Side-chain review of a minibinder against a Lactobacillales FeS cluster biogenesis protein

The site on this FeS cluster biogenesis domain-containing protein from Lactobacillales poses a problem of mixed chemistry. Methionines and tyrosines lie among charged side chains and exposed backbone, so a binder has to cover greasy surface without leaving polar groups short of partners. The binder here is a helical miniprotein of 64 residues.

Target sequence: MEIWFSETAKDKLLKLMNEKGLTDVFFVMDYADGDSPFYDEGGGCHCQVNEKYHLVILKKEEESTLHRKFDKLLETNLGKVYVSSRYEMMFDQKNVVDYSVDKYGFYLKSEAGILSMRLNIDFIA

Starting binder sequence: SEERRALEIAYRNYIMKFFAKLMSRLEKLIDAGDPADAGEIENTEKQIAEVFEIIRELKARLAQ

All structures and outcomes below are computed, and none is a laboratory measurement. Each candidate mutates the template, meaning the best binder so far, and is compared with it. The starting binder is the first template.

With F19L, the binder is predicted to hold the target more loosely. F19, in the first helix, rests against target M89, and the leucine version has no reliable placement. The smaller side chain may cover the methionine less well than an aromatic ring does. F19 stays.

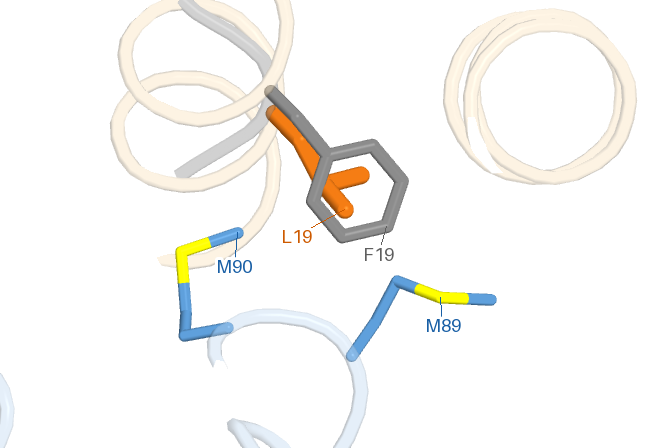
F19L beside target M89 and M90, with the old side chain in gray, the new one in orange and target residues in blue. Each close-up shows one of several predicted models, with close polar atoms joined by dashes; the text follows the consensus of the predictions, so the two can differ.

The K17P form is predicted to grip far less tightly, and it finds no dependable pose. K17 only grazes target Y31, N50 and M90, so little direct contact is at stake. Proline lacks a backbone amide hydrogen and may disrupt the middle of the first helix, although losing lysine could matter in itself.

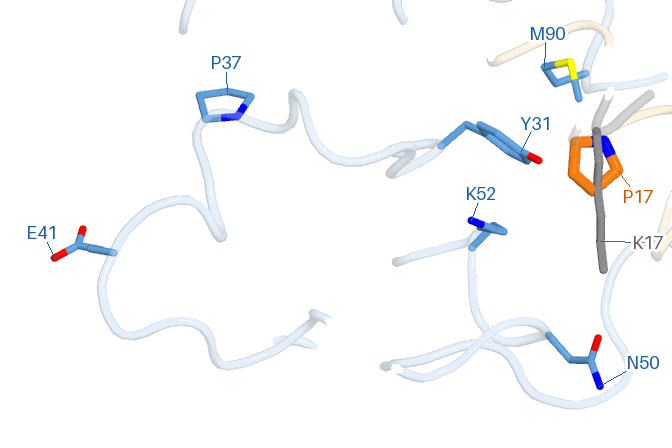
K17P with target Y31, N50 and M90.

For M16K, predicted affinity falls far below the template's. M16, on the first helix, lies against target M90, whereas the lysine variant cannot be placed with confidence. The likely cost is putting a charge into a nonpolar contact between methionines.

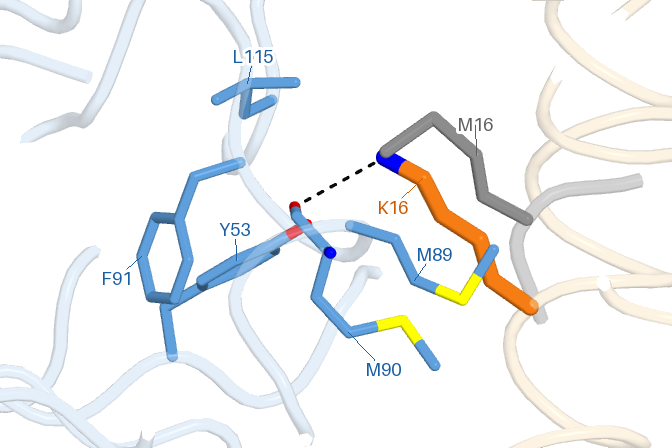
M16K among target Y53, M89, M90, F91 and L115.

Were the binder to take on K21R, the expected result would be a large loss of binding. K21, on the first helix, makes only glancing contact with target D33, and arginine leaves the complex uncertain. The charge is conserved, and the contacts do not explain the loss.

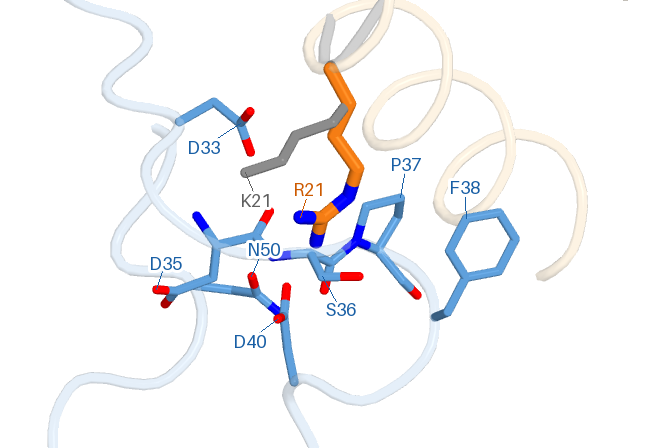
K21R laid onto the template's pose, near target D33, D35 and D40.

Introducing E27Q severely impairs modelled binding. E27, late in the first helix, lies along target R86 and forms a salt bridge with it. Glutamine has nearly the same shape but gives no settled pose, which suggests that the negative charge is what matters.

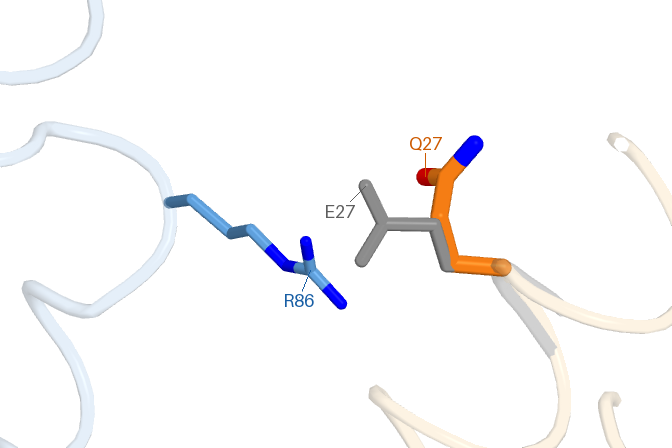
E27Q laid onto the template's pose, beside target R86.

With I9K, the binder is predicted to attach much more loosely. I9, early in the first helix, just brushes target A112, and the lysine variant has no trustworthy placement. Such light contact explains little, though a charge may be unwelcome so close to this target loop.

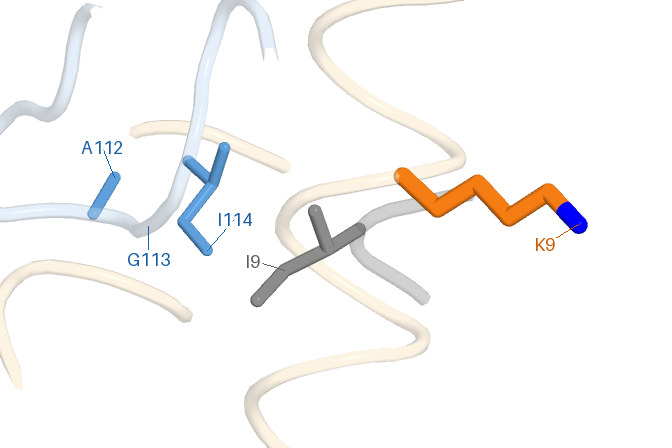
I9K overlaid on the template's pose, with target A112, G113 and I114.

The K17I form has a much weaker computed grip. Lysine's faint contacts with target Y31, N50 and M90 give way to an uncertain complex. Isoleucine branches close to the backbone and suits a helix less well, and like proline it removes a positive charge. Either could contribute.

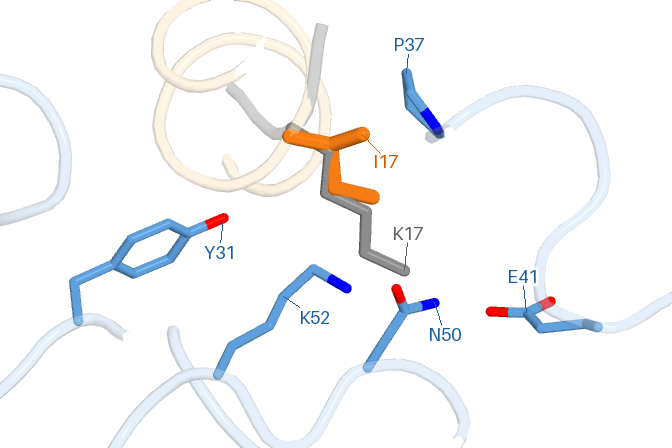
K17I overlaid on the template's pose, with target Y31, E41 and N50.

For R12T, predicted affinity is diminished. From the first helix, R12 forms a salt bridge with target D92 and a hydrogen bond to the backbone of target I114. Threonine, short and neutral, can probably do neither job, and no clear binding arrangement emerges.

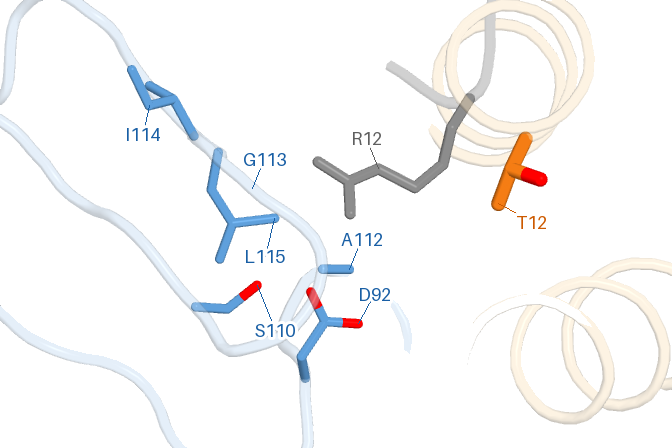
R12T with target D92, A112 and I114.

Adopting I9R would bring a large predicted loss of binding. Isoleucine's slight touch on target A112 is again replaced by a complex that cannot be modelled reliably. That arginine and lysine fare alike suggests that binder position 9 does not tolerate a long, positive side chain.

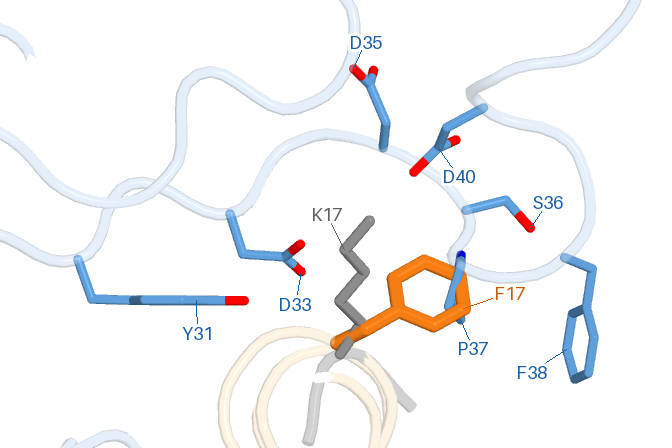
I9R laid onto the template's pose, near target A112, G113, I114 and M117.

In this binder, K17F sharply impairs predicted binding. Lysine only skims target Y31, N50 and M90, and although a ring could in principle stack on the tyrosine, the variant has no credible pose. Added hydrophobic surface apparently cannot replace what lysine supplies.

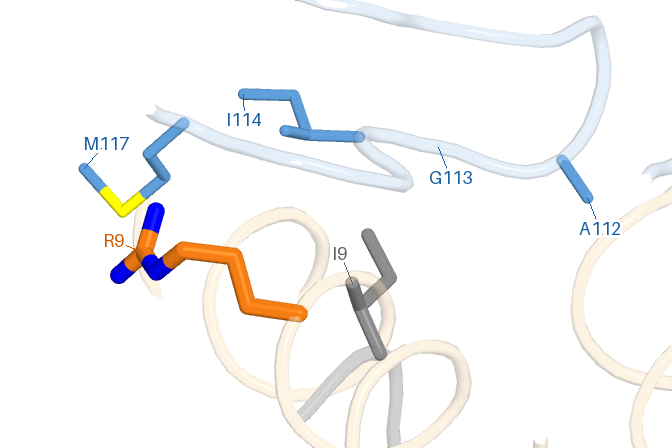
K17F laid onto the template's pose, near target Y31, D33, P37 and F38.

With K17L, the binder is expected to bind more loosely, though the drop is smaller than for proline, isoleucine or phenylalanine. Marginal contact with target Y31, N50 and M90 again gives way to an uncertain placement. Leucine suits helices well, so the common thread may be loss of a positive charge near the target's acidic residues. K17 stays.

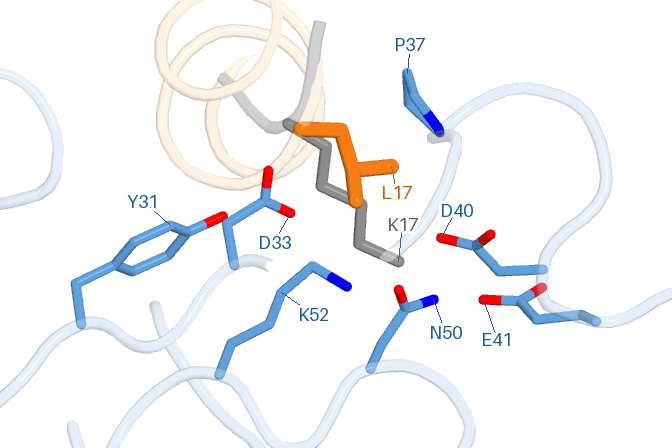
K17L overlaid on the template's pose, with target Y31, D33, D40 and E41.

The K59N form is predicted to grip far less tightly. K59, on the second helix, hydrogen bonds to the backbone of target M89 and F91, leans on target M89 and D92, and forms a salt bridge with that aspartate. Asparagine presumably lacks the reach and charge for this network, and its complex is poorly defined.

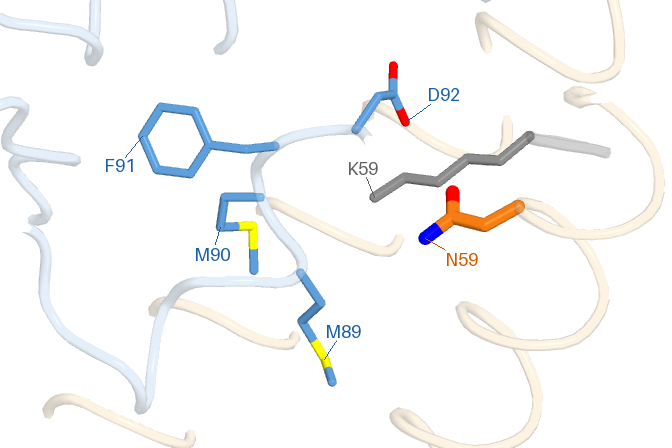
K59N with target M89, M90, F91 and D92.

For R5Q, computed affinity is greatly diminished. R5, near the start of the first helix, donates a hydrogen bond to the backbone of target A112. Glutamine is also a donor, but it may be too short, and the variant lacks a dependable pose. The starting binder is still the template.

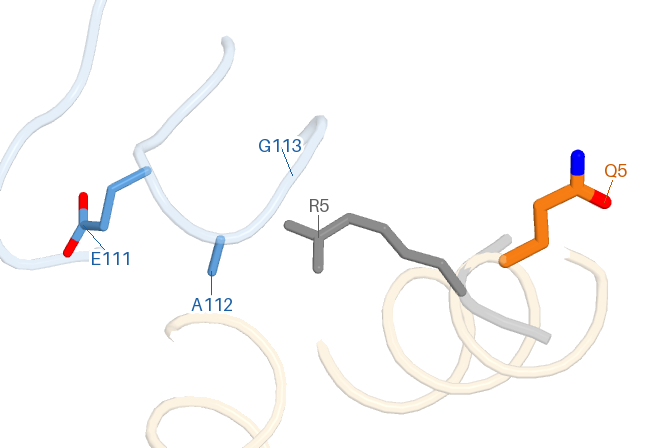
R5Q laid onto the template's pose, beside target E111, A112 and G113.

Were the binder to take on F52K, the predicted result would be a large improvement in binding. F52, on the second helix, rests on target M89, and lysine keeps that contact. Elsewhere, binder M16 gains packing against target L115 and binder F19 against target M90, while binder K59 stops packing against target M89. Lysine's flexible carbon chain may cover the methionine while its charge stays in water, letting the first helix settle better than the bulky ring allows. This candidate becomes the template.

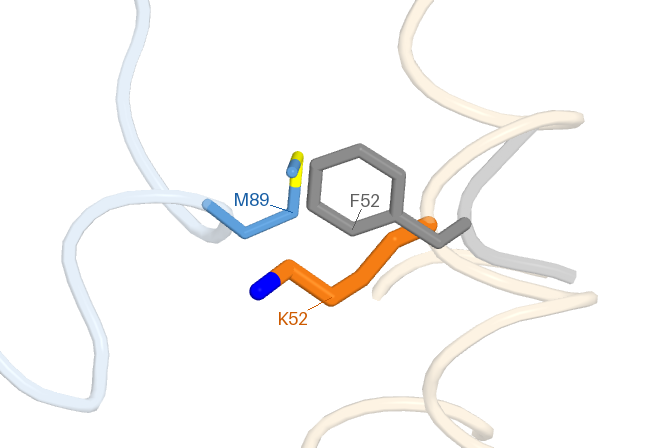
F52K beside target M89.

Introduced into this template, A20E severely impairs predicted binding. A20, in the first helix, tucks its methyl group against target Y31 and M90, and the glutamate variant has no reliable placement. The space is probably too tight for a larger side chain, and burying a charge would add to the cost. A20 stays.

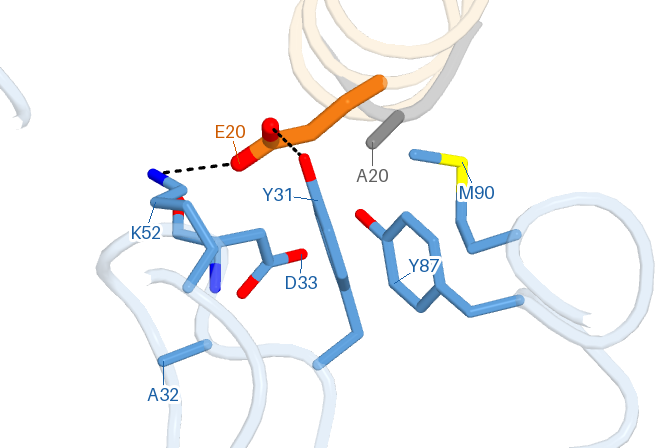
A20E among target Y31, D33, Y87 and M90.

With I9L, the binder is predicted to hold the target more tightly. In the current template I9 sits against target G113, whereas leucine reaches both A112 and G113. Binder R5 recovers its hydrogen bond to the backbone of target A112, and binder S24 meets target D33. In exchange, binder R12 loses its packing and backbone hydrogen bond at target A112, and binder M16 leaves target L115. Leucine remains nonpolar but branches farther out, which may fit these small residues better. I9L joins F52K in the template.

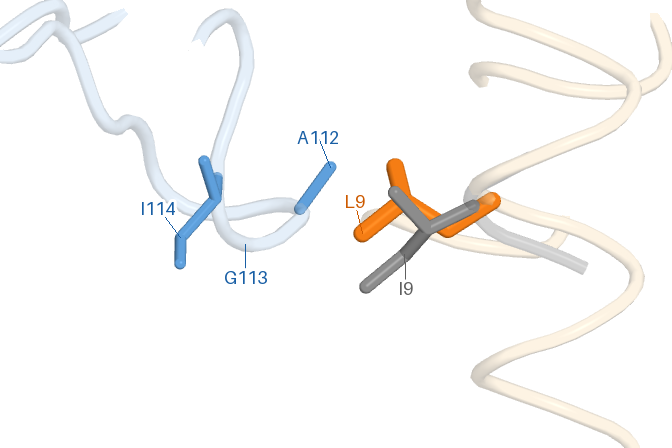
I9L with target A112, G113 and I114.

The I30W form has a tighter predicted grip. I30, near the end of the first helix, has no lasting contact with the target, while tryptophan lies against target R86. A broad aromatic face suits arginine, possibly through a cation–π interaction. Binder K21 also gains a salt bridge with target D33, and binder S24 hydrogen bonds to the backbone of D33 and, through its own backbone, to target Y87. The benefit may be shared among these contacts. I30W is carried forward.

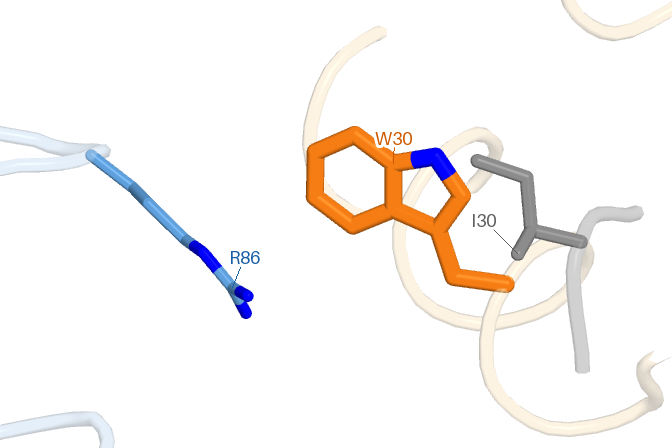
I30W beside target R86.

For A20L, predicted affinity drops far below the template's. Alanine now nestles among target Y31, Y87 and M90, and with leucine no convincing complex forms. Since a nonpolar replacement fares badly just as glutamate does, size is the likeliest constraint. The template keeps A20.

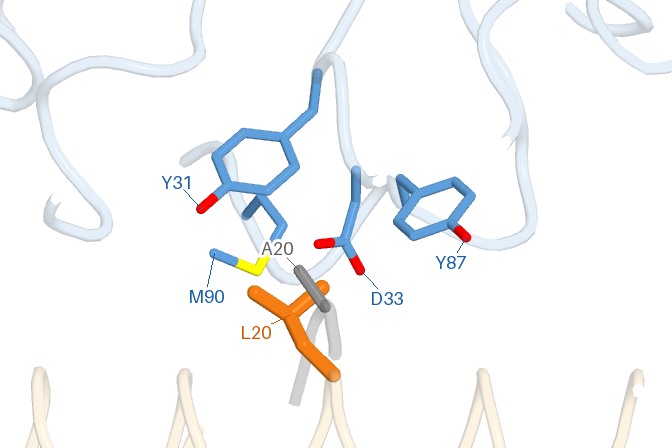
A20L among target Y31, D33, Y87 and M90.

The best design in the series is I9L+I30W+F52K, which has a confidently modelled interface and is predicted to bind far better than the starting binder.

Final binder sequence: SEERRALELAYRNYIMKFFAKLMSRLEKLWDAGDPADAGEIENTEKQIAEVKEIIRELKARLAQ

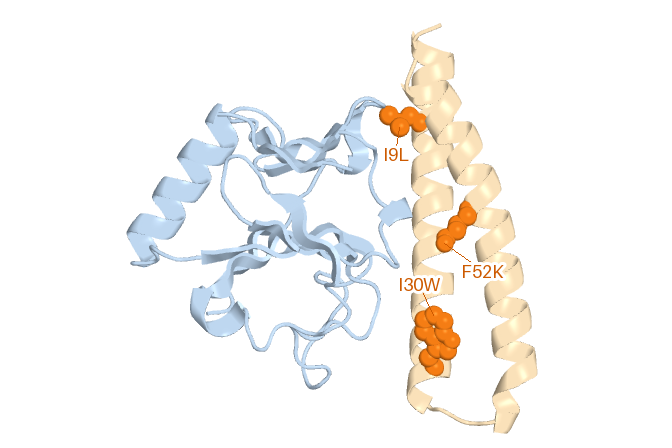
The whole final complex, with the target in pale blue, the binder in pale orange and the side chains of I9L+I30W+F52K as orange spheres.

The predictions favor a binder that surrounds target M89 and M90 with nonpolar surface. Binder M16, F19 and A20 cover M90, while binder F19, K52, I55, R56 and K59 meet M89. Position 16 prefers methionine to lysine, position 19 prefers a ring to leucine, and position 20 appears to need a very small side chain. More hydrophobicity is not always favored, since lysine does far better than phenylalanine at position 52. Toward the ends of the first helix, the predictions favor leucine at position 9, against target A112 and G113, and tryptophan at position 30, against target R86.

Around this core, they favor charged side chains long enough to reach their partners. In the final model, binder R5 bonds to the backbone of target A112, binder R12 pairs with target D92, and binder K59 bonds to the backbone of target M89 and F91. Binder K21 pairs with target D33 and E51, and binder E27 with target K69 and R86. Binder N13, M23 and S24 also make contacts, but like I55 and R56 they are untested.

On the binder, the predictions argue against enlarging A20, placing positive charge at positions 9 or 16, neutralizing E27, and trading R5, R12 or K59 for shorter neutral residues. They also favor lysine over proline or hydrophobic residues at position 17, and over arginine at position 21, so a side chain that hardly meets the target is not necessarily free to change.